# Side-chain swaps in a nanobody against ribosomal protein bS6

The target is small ribosomal subunit protein bS6 from Verrucomicrobiota: MKHYESTFILDIQGKEDGVDAAIADIKSTIEALGGKVSGTQRMDRRKFERQAGKLDHGYYLGVSFQLAPTKLGELKAKFQFDERVYRQYHLAKESKPAPTAA

The starting binder is a 125-residue nanobody: QVQLVESGGGSVQAGGSLRLSCAASGTTLGDYAMGWFRQAPGKEREGVAALISGIGLTYYADSVKGRFTVSLDNAKNTVYLQMNSLKPEDTALYYCAAGRMETGEVFDPSEYDYWGQGTQVTVSA

Structure prediction before any mutation:
């Protein structure tokens, strides 16, 4: 298991209710792969520094979770062709939880 | 077709600073994920910093967070790594890398298609 802090950039085309559905699907997918979601952070709509293809903005979503590194590819593949998910960037973190004191 | 050339490496005392440059030819870096990696002798190559151009995201390894800054100068088609408060543990060969990362793990070397030859950074106690 590794800790990941990932950024999903959503293309919801002004349909805010799509954000909640995408969050739920991302969490469900991580859990189905044997992972555990520790948090989500809505970073709201942001304009890109440069236009990316036809998009000039997206909804930035942070997700903190644990997942086996061998399952990250399946997570990526699940959303690779999802119209709601424009980009996903995964940062593997070395575990930094506070030591559990005996 | 794409070439990345690093420069700015050298020797410095602990606590000092260096700025690495990675000049690109054959493409415009503005559409790329750009990463800085390093490899010390006897160790595996590790990610140091990454910049997702256009999207405005930057990432840093925990060991360099707060000390290193990655940036892009579009006019010069050059990515920089500003390294401050250098420590002997930062001694390594530093590589610049670029890839069209639409989706991926930002410090996975297989996500990057183009690599520079590396520039040596040596930090003495």
């Amino acid at each position: 298991m590794k800790h990941y802090e990932s950024t999903f950039i959503l293309d919801i085309q002004g349909k805010e209710d799509g954000v909640d559905a995408a969050i739920a699907d991302i969490k469900s997918t991580i859990e189905a792969l044997g992972g555990k979601v520790s948090g989500t952070q809505r970073m709201d709509r942001r304009k890109f520094e440069r236009q990316a293809g036809k998009l000039d903005h997206g909804y930035y979503l942070g997700v903190s979770f644990q997942l086996a590194p061998t399952k990250l590819g399946e997570l990526k593949a699940k959303f690779q062709f999802d119209e709601r998910v424009y980009r996903q960037y995964h940062l593997a973190k070395e575990s930094k939880p506070a030591p559990t004191a005996a | 077709q794409v070439q990345l050339v690093e420069s700015g490496g050298g020797s410095v005392q602990a606590g000092g600073s260096l700025r690495l440059s990675c000049a690109a030819s054959g493409t415009t870096l503005g559409d790329y994920a750009m990463g800085w990696f390093r490899q010390a002798p006897g160790k595996e190559r590790e990610g140091v910093a990454a910049l997702i151009s256009g999207i405005g995201l930057t990432y840093y390894a925990d060991s360099v967070k707060g000390r290193f800054t990655v940036s892009l100068d579009n006019a010069k088609n050059t990515v920089y790594l500003q390294m401050n408060s250098l420590k002997p543990e930062d001694t390594a060969l530093y590589y610049c890398a670029a890839g069209r990362m639409e989706t991926g793990e930002v410090f996975d070397p297989s996500e990057y298609d183009y690599w520079g030859q590396g520039t040596q950074v040596t930090v003495s106690a």

The site centers on the target's strand from Tyr86 to Leu91, flanked by strand residues Thr7, Ile9 and Tyr60, a loop carrying Phe48, Glu49 and Arg50, and a helix carrying Leu72 and Lys76. The binder's CDR3 runs along that strand, while CDR2 reaches the neighboring strands and the loop. Nanobody numbering is sequential rather than Kabat or IMGT.

All structures and binding effects here are computed predictions, not laboratory measurements. Each variant is made from the best design so far, the incumbent, and compared with it.

## 1. G56Y and M101V

Gly56 in CDR2 grazes target Glu49, while Met101 in CDR3 rests on target Tyr89 and hydrogen-bonds to it through the backbone. The predicted binding verdict on the pair is unfavorable, so the starting design stays. Tyr56 gains contact with Glu49, but Val101 hardly reaches Tyr89, and binder Ile55 and Thr103 lose packing too. The shorter valine may be a poor partner for Tyr89, though the swaps cannot be separated.

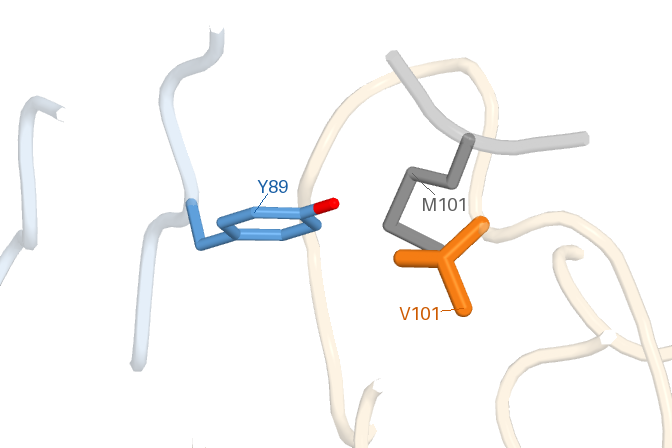
M101V beside target Tyr89, with the old side chain gray, the new one orange and the target's residues blue. Here and below, any dashes link polar atoms that lie close in one sampled model; only those that persist from model to model count as bonds in the text.

## 2. Y59F

Tyr59 in CDR2 hydrogen-bonds to target Thr7 and lies against Tyr89 and Leu91. Y59F is expected to leave affinity about intact and is not kept. Phe59 touches Thr7 and Tyr89 without the hydrogen bond, suggesting that the hydroxyl contributes little.

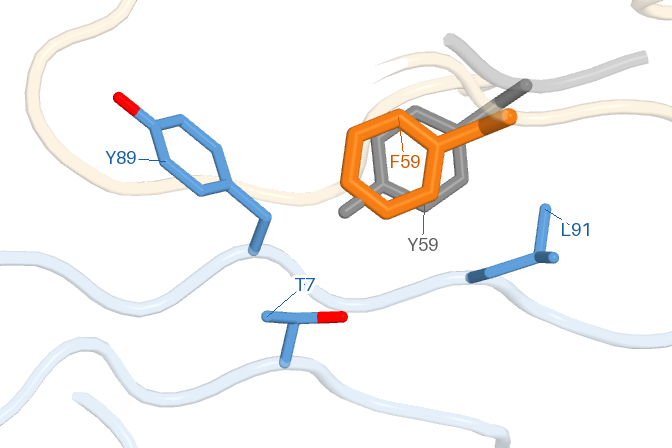
Y59F with target Thr7, Tyr89 and Leu91.

## 3. M101V, V106T and F107A

In CDR3, Met101 and Val106 meet target Tyr89, Val106 and Phe107 cover Leu91, and Val106 pairs backbones with His90. These swaps presumably make the binder far inferior to the incumbent and are dropped. No reliable docking emerges. Removing so much nonpolar surface at once may undermine the loop's hold on the strand.

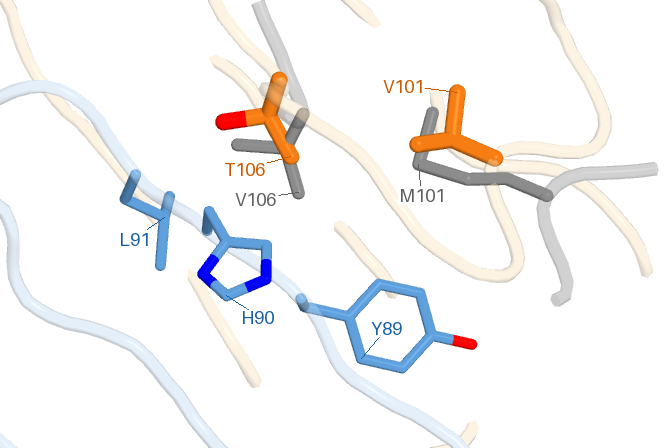
V106T and M101V with target Tyr89, His90 and Leu91.

## 4. I55V and T103F

Ile55 in CDR2 nestles among target Ile9, Phe48 and Tyr60, while Thr103 in CDR3 touches Gln88. Judged against the incumbent, the pair confers improved predicted binding, and both swaps carry forward. Val55 gives up packing against Tyr60 but keeps a backbone hydrogen bond to it. Phe103 spreads across target Lys76, Gln80, Tyr86, Arg87 and Gln88. Either an easier fit at 55 or broader contact at 103 could be responsible.

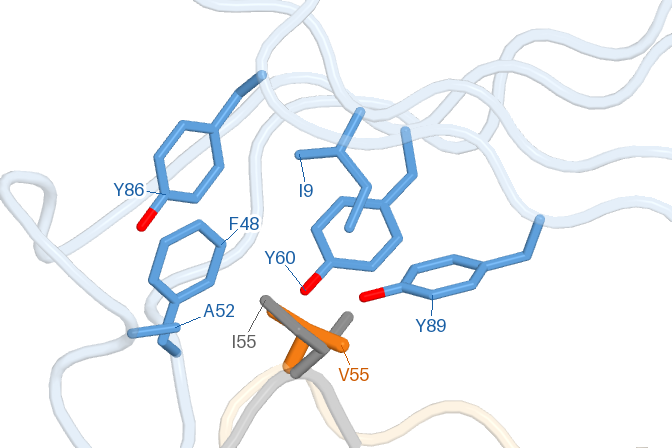
I55V among target Ile9, Phe48 and Tyr60.

## 5. F103Q

The binder's Phe103 bridges the target's Lys76 helix and central strand. The prediction places F103Q level with the incumbent, which stays. Gln103 touches only target Gln88, and binder Glu102 loses its backbone bond to that residue. The ring's broad contact is apparently dispensable, hinting that Val55 may have contributed to the earlier gain.

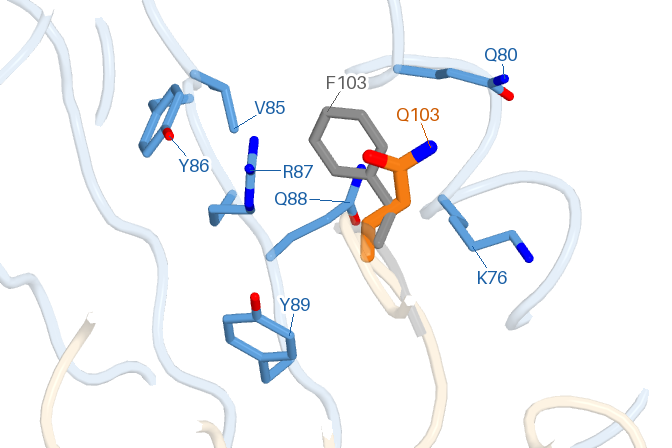
F103Q near target Lys76, Gln80, Arg87 and Gln88.

## 6. G30R, V55L and M101F

Gly30 in CDR1 skims target Arg50, Val55 sits against Ile9 and Phe48, and Met101 rests on Tyr89. The computed verdict is strongly unfavorable, and nothing is kept. Arg30 brings positive charge close to Arg50, Leu55 extends to Tyr89, and Phe101 keeps packing there but loses the backbone bond. Binder Leu57, Tyr59 and Glu102 also shed contacts. Charge repulsion and crowding around Tyr89 are both plausible causes.

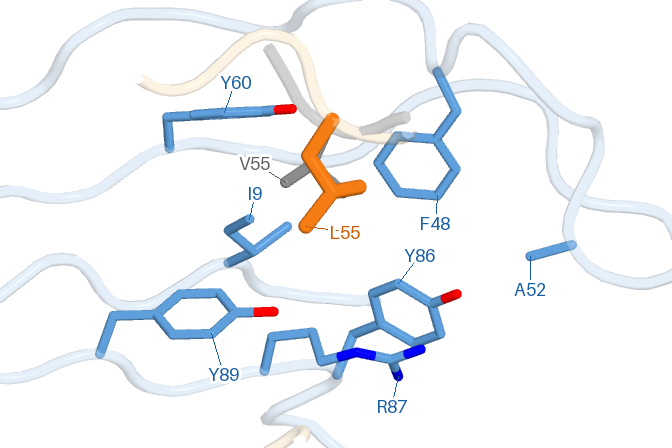
V55L with target Ile9, Phe48, Tyr60 and Tyr89.

## 7. V106M

The binder's Val106 leans on target Tyr89 and pairs backbones with His90. V106M is expected to lower affinity, so valine stays. Methionine keeps both interactions, so the contacts do not explain the loss. Perhaps β-branched valine better supports an extended backbone.

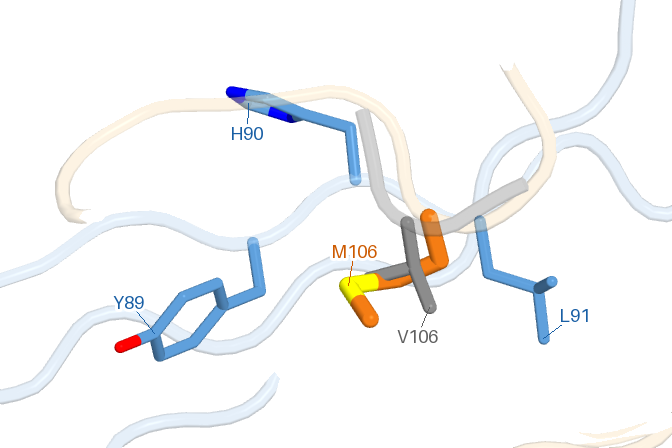
V106M beside target Tyr89, His90 and Leu91.

## 8. G54F, E102F and V106P

All three binder residues make backbone bonds: Gly54 with target Glu49 and Arg50, Glu102 with Gln88, and Val106 with His90. Glu102 also touches Arg87. The swaps presumably leave binding far inferior to the incumbent's and are discarded. The binder finds no dependable placement. Proline is a natural suspect, since it lacks the amide hydrogen used in strand pairing, but it is not tested alone.

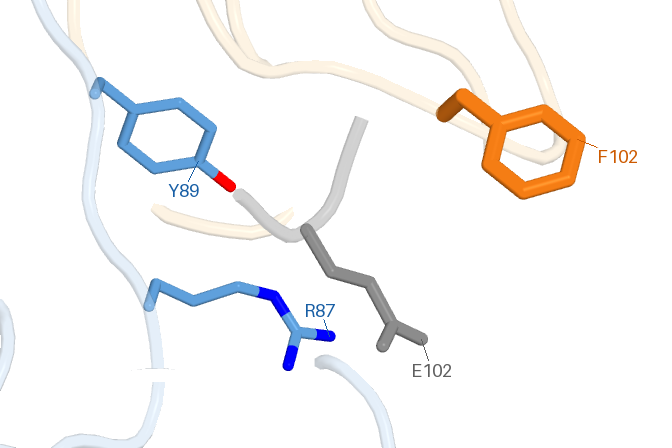
E102F near target Arg87 and Tyr89, with the variant overlaid on the incumbent's pose.

## 9. L57F

Leu57 in CDR2 sits between target Thr7, Tyr60 and Tyr89. L57F confers sharply diminished predicted binding, so leucine stays. This swap alone leaves the model without a convincing complex, probably because a rigid ring is too bulky for the space leucine fills.

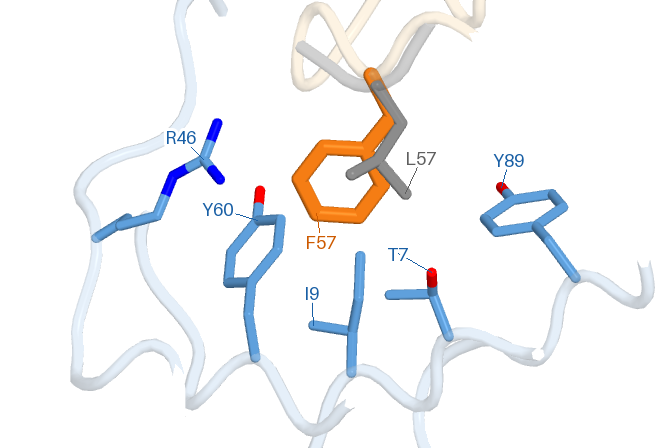
L57F among target Thr7, Tyr60 and Tyr89, with the variant overlaid on the incumbent's pose.

## 10. G30D and F103R

The binder's Gly30 lies at the edge of target Arg50, and Phe103 spans the helix and strand. Modelling puts the pair level with the incumbent, and neither is adopted. Asp30 forms a salt bridge with Arg50, Arg103 makes a backbone hydrogen bond to target Lys76, and binder Glu105 gains a salt bridge to that lysine. Meanwhile, binder Tyr59 and Met101 lose interactions with Tyr89, and Glu102 with Arg87, so gains and losses may cancel.

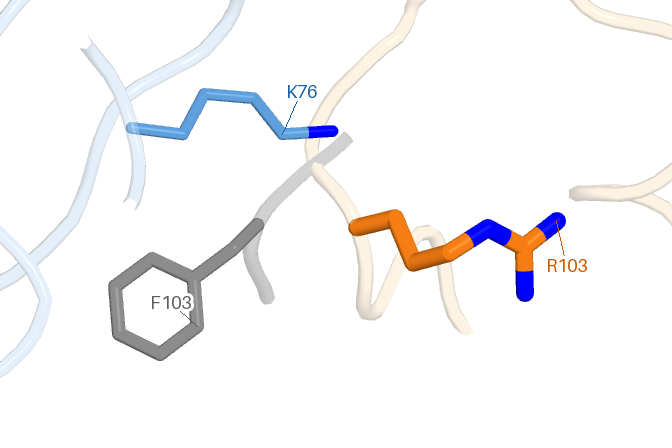
F103R beside target Lys76, with the earlier binder overlaid on the new pose.

## 11. Y59G

The ring of binder Tyr59 covers target Tyr89 and Leu91, and its hydroxyl reaches Thr7. For Y59G, the predicted verdict is heavily unfavorable, and the incumbent stands. Gly59 only brushes Leu91, although binder Val106 picks up contact with target His90. Since phenylalanine was tolerated, the ring is probably what is missed.

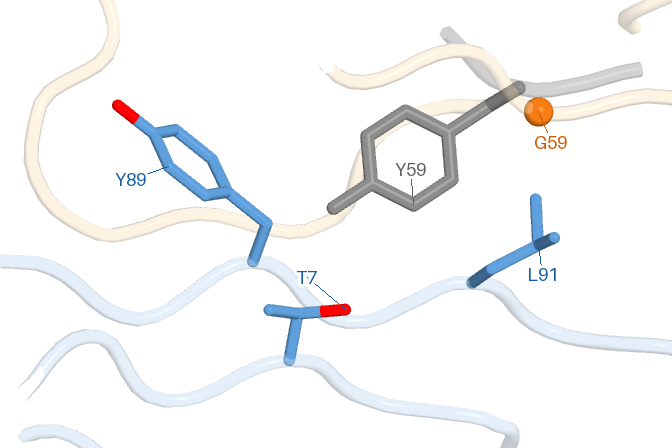
Y59G with target Thr7, Tyr89 and Leu91.

## 12. Y59W, F103L and F107D

The binder's Tyr59 meets target Thr7, Tyr89 and Leu91, Phe103 reaches from Lys76 to Gln88, and Phe107 rests on Leu91. The swaps are expected to lower affinity and are set aside. Trp59 keeps the packing without the Thr7 bond, Leu103 loses Tyr86 and Arg87, and Asp107 still touches Leu91. A carboxylate against leucine is a likely cost, though the other swaps may contribute.

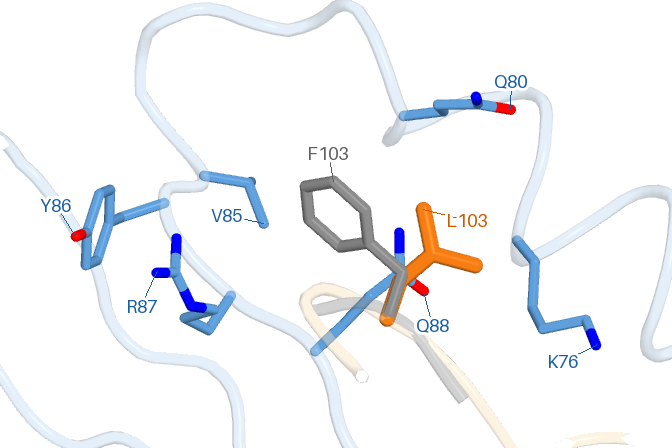
F103L near target Lys76, Gln80 and Gln88.

## 13. G54W

Gly54 in CDR2 holds target Glu49 and Arg50 through backbone bonds alone. G54W presumably makes the binder superior to the incumbent, and it carries forward. Trp54 keeps the Glu49 bond and lies against target Arg50, Ala52, Tyr86 and Arg87, while binder Phe103 shifts from Tyr86 to Phe79. The indole seems to fill space that glycine left empty between the loop and strand.

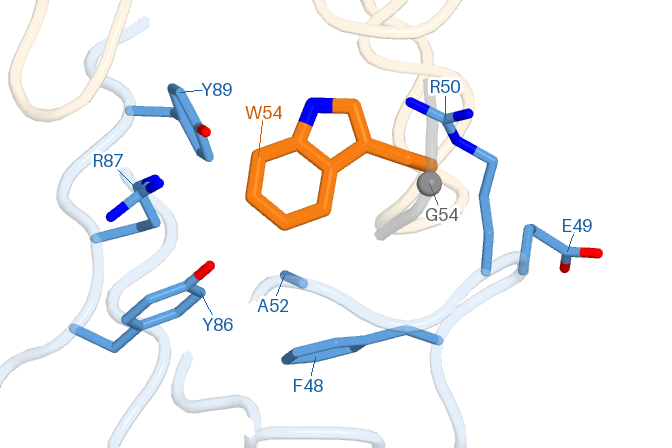
G54W with target Glu49, Arg50, Ala52, Tyr86 and Arg87.

## 14. E102N

The binder's Glu102 lies along target Arg87 and pairs backbones with Gln88. E102N confers essentially no change in predicted binding, so glutamate stays. Asn102 retains both interactions and adds a hydrogen bond to Arg87. Negative charge appears unnecessary here.

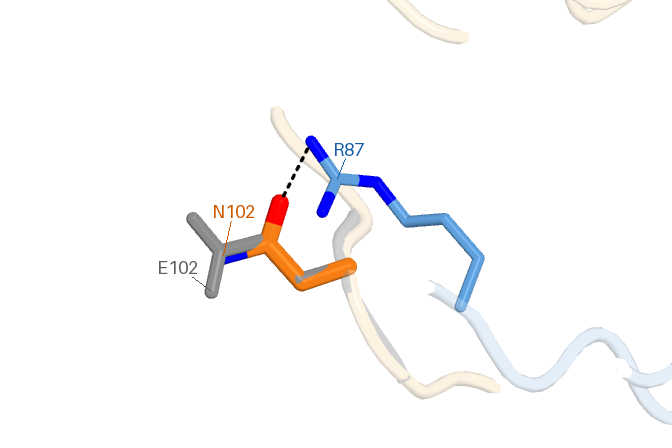
E102N beside target Arg87.

## 15. V55L, E102F and V106P

The binder's Val55 contacts target Ile9 and Phe48, while Glu102 and Val106 pair with the strand at Gln88 and His90. The calculation places this variant far below the incumbent, which is retained. No trustworthy complex forms. It shares E102F and V106P with variant 8, pointing toward disrupted CDR3 pairing without singling out either swap or clearing Leu55.

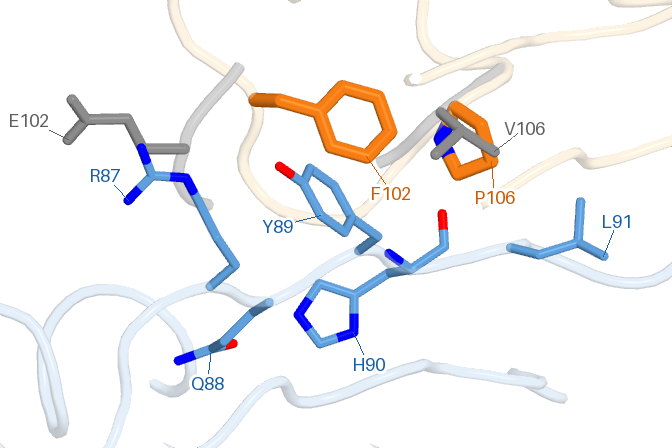
E102F and V106P along target Arg87 to Leu91, with the variant overlaid on the incumbent's pose.

## 16. G30L, D31L and G104E

In CDR1, Gly30 grazes target Arg50 and Asp31 forms a salt bridge with it. Gly104 in CDR3 makes backbone bonds to Gln88 and His90. The modelled verdict is decidedly unfavorable, and all three are dropped. The binder's placement becomes uncertain. Arg50 loses its charged partner, and a side chain at 104 may obstruct the close approach to the strand.

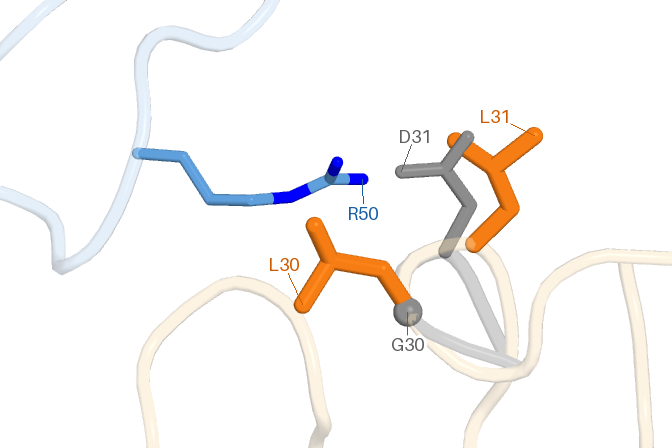
D31L and G30L near target Arg50, with the variant overlaid on the incumbent's pose.

## 17. D31S, I52V and F103L

The binder's Asp31 pairs with target Arg50, Ile52 touches Tyr89, and Phe103 covers a patch including Lys76, Phe79 and Gln88. These swaps are expected to reduce affinity, so the incumbent holds. Ser31 makes no lasting contact, Val52 still meets Tyr89, and Leu103 scarcely reaches Gln88. Binder Trp54 and Val55 gain contacts, but Glu102 loses its backbone bond. Since variant 5 tolerated similar losses at 102 and 103, the missing salt bridge is a reasonable suspect.

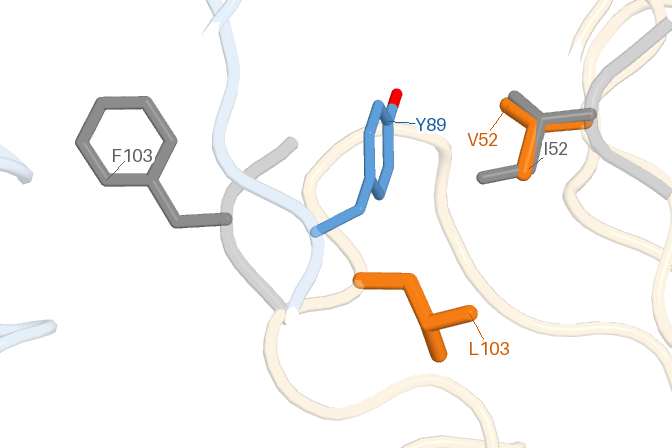
F103L and I52V with target Tyr89, the earlier binder overlaid on the new pose.

## 18. W54D, Y59F and F103A

The binder's Trp54 lies between target Arg50 and Arg87, Tyr59 bonds to Thr7 while covering Tyr89 and Leu91, and Phe103 bridges helix and strand. The swaps presumably make binding superior to the incumbent's, and all three carry forward. Asp54 bonds to the backbones of Glu49 and Arg50, touches Ala52 and forms a salt bridge with Arg87. Phe59 keeps Tyr89 and Leu91, and Ala103 touches Lys76 and Gln88. An acid between two arginines is an attractive explanation, although its contribution is not isolated.

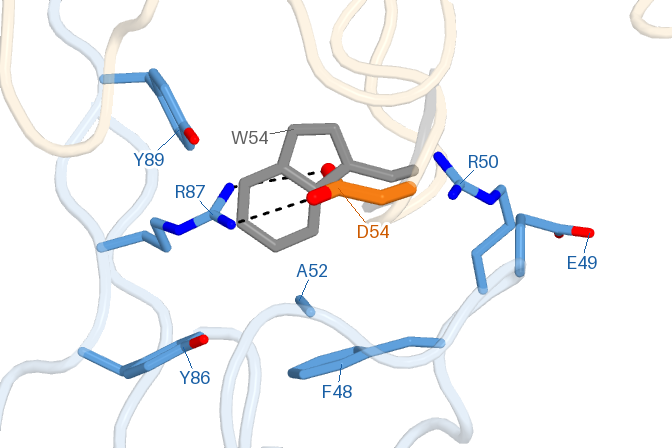
W54D with target Glu49, Arg50, Ala52 and Arg87.

## 19. G56Y and F59V

The binder's Gly56 sits just within reach of target Glu49, and Phe59 covers Tyr89 and Leu91. The pair confers greatly diminished predicted binding and is not kept. Tyr56 meets target Phe48 and hydrogen-bonds to Glu49, but Val59 loses Tyr89, and binder Asp54, Leu57 and Val106 each lose contact. Removing the ring probably hurts, as in variant 11, and tyrosine at 56 may also displace CDR2.

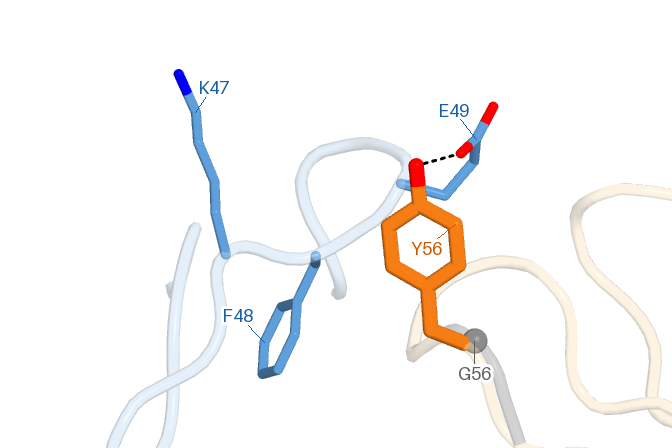
G56Y beside target Lys47, Phe48 and Glu49.

## The best design and what the target wants

Variant 18 is the best overall, predicted to bind far better than the start and with a confidently modelled interface. It carries G54D, I55V, Y59F and T103A.

Its sequence is: QVQLVESGGGSVQAGGSLRLSCAASGTTLGDYAMGWFRQAPGKEREGVAALISDVGLTFYADSVKGRFTVSLDNAKNTVYLQMNSLKPEDTALYYCAAGRMEAGEVFDPSEYDYWGQGTQVTVSA

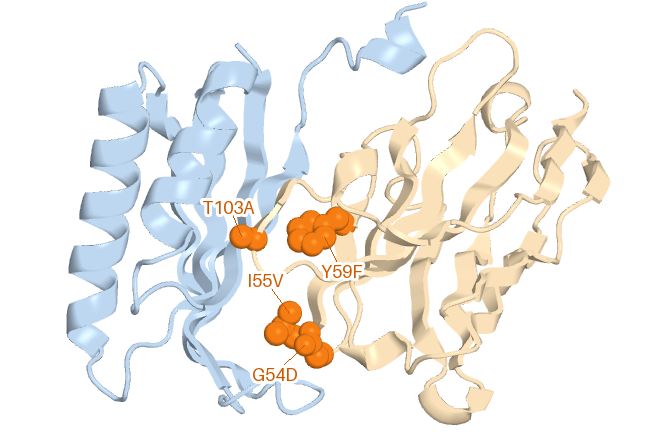
The final complex, with the target pale blue, the binder pale orange and side chains that differ from the start as orange spheres.

The predictions favor a close nonpolar fit around target Tyr89 and Leu91. That means leucine at binder position 57 and a ring at 59, where phenylalanine serves as well as tyrosine. Valine at 55 suits target Ile9 and Phe48, and Ile52, Met101 and Phe107 are worth keeping, though these four positions were changed only in combination.

They also favor preserving CDR3's backbone pairing with target Gln88 and His90, with glycine at binder position 104 and valine at 106. Position 102 accepts glutamate or asparagine, and 103 needs no large side chain.

Near target Arg50 and Arg87, the models favor keeping the binder's Asp31 and giving position 54 a side chain. Tryptophan helps on its own, and aspartate appears in the best design.

The predictions argue against phenylalanine at binder position 57, glycine at 59 and methionine at 106. With less certainty, since they came in combinations, they also disfavor arginine at 30, leucine at 55, tyrosine at 56, valine at 59 or 101, glutamate at 104, proline at 106 and aspartate at 107.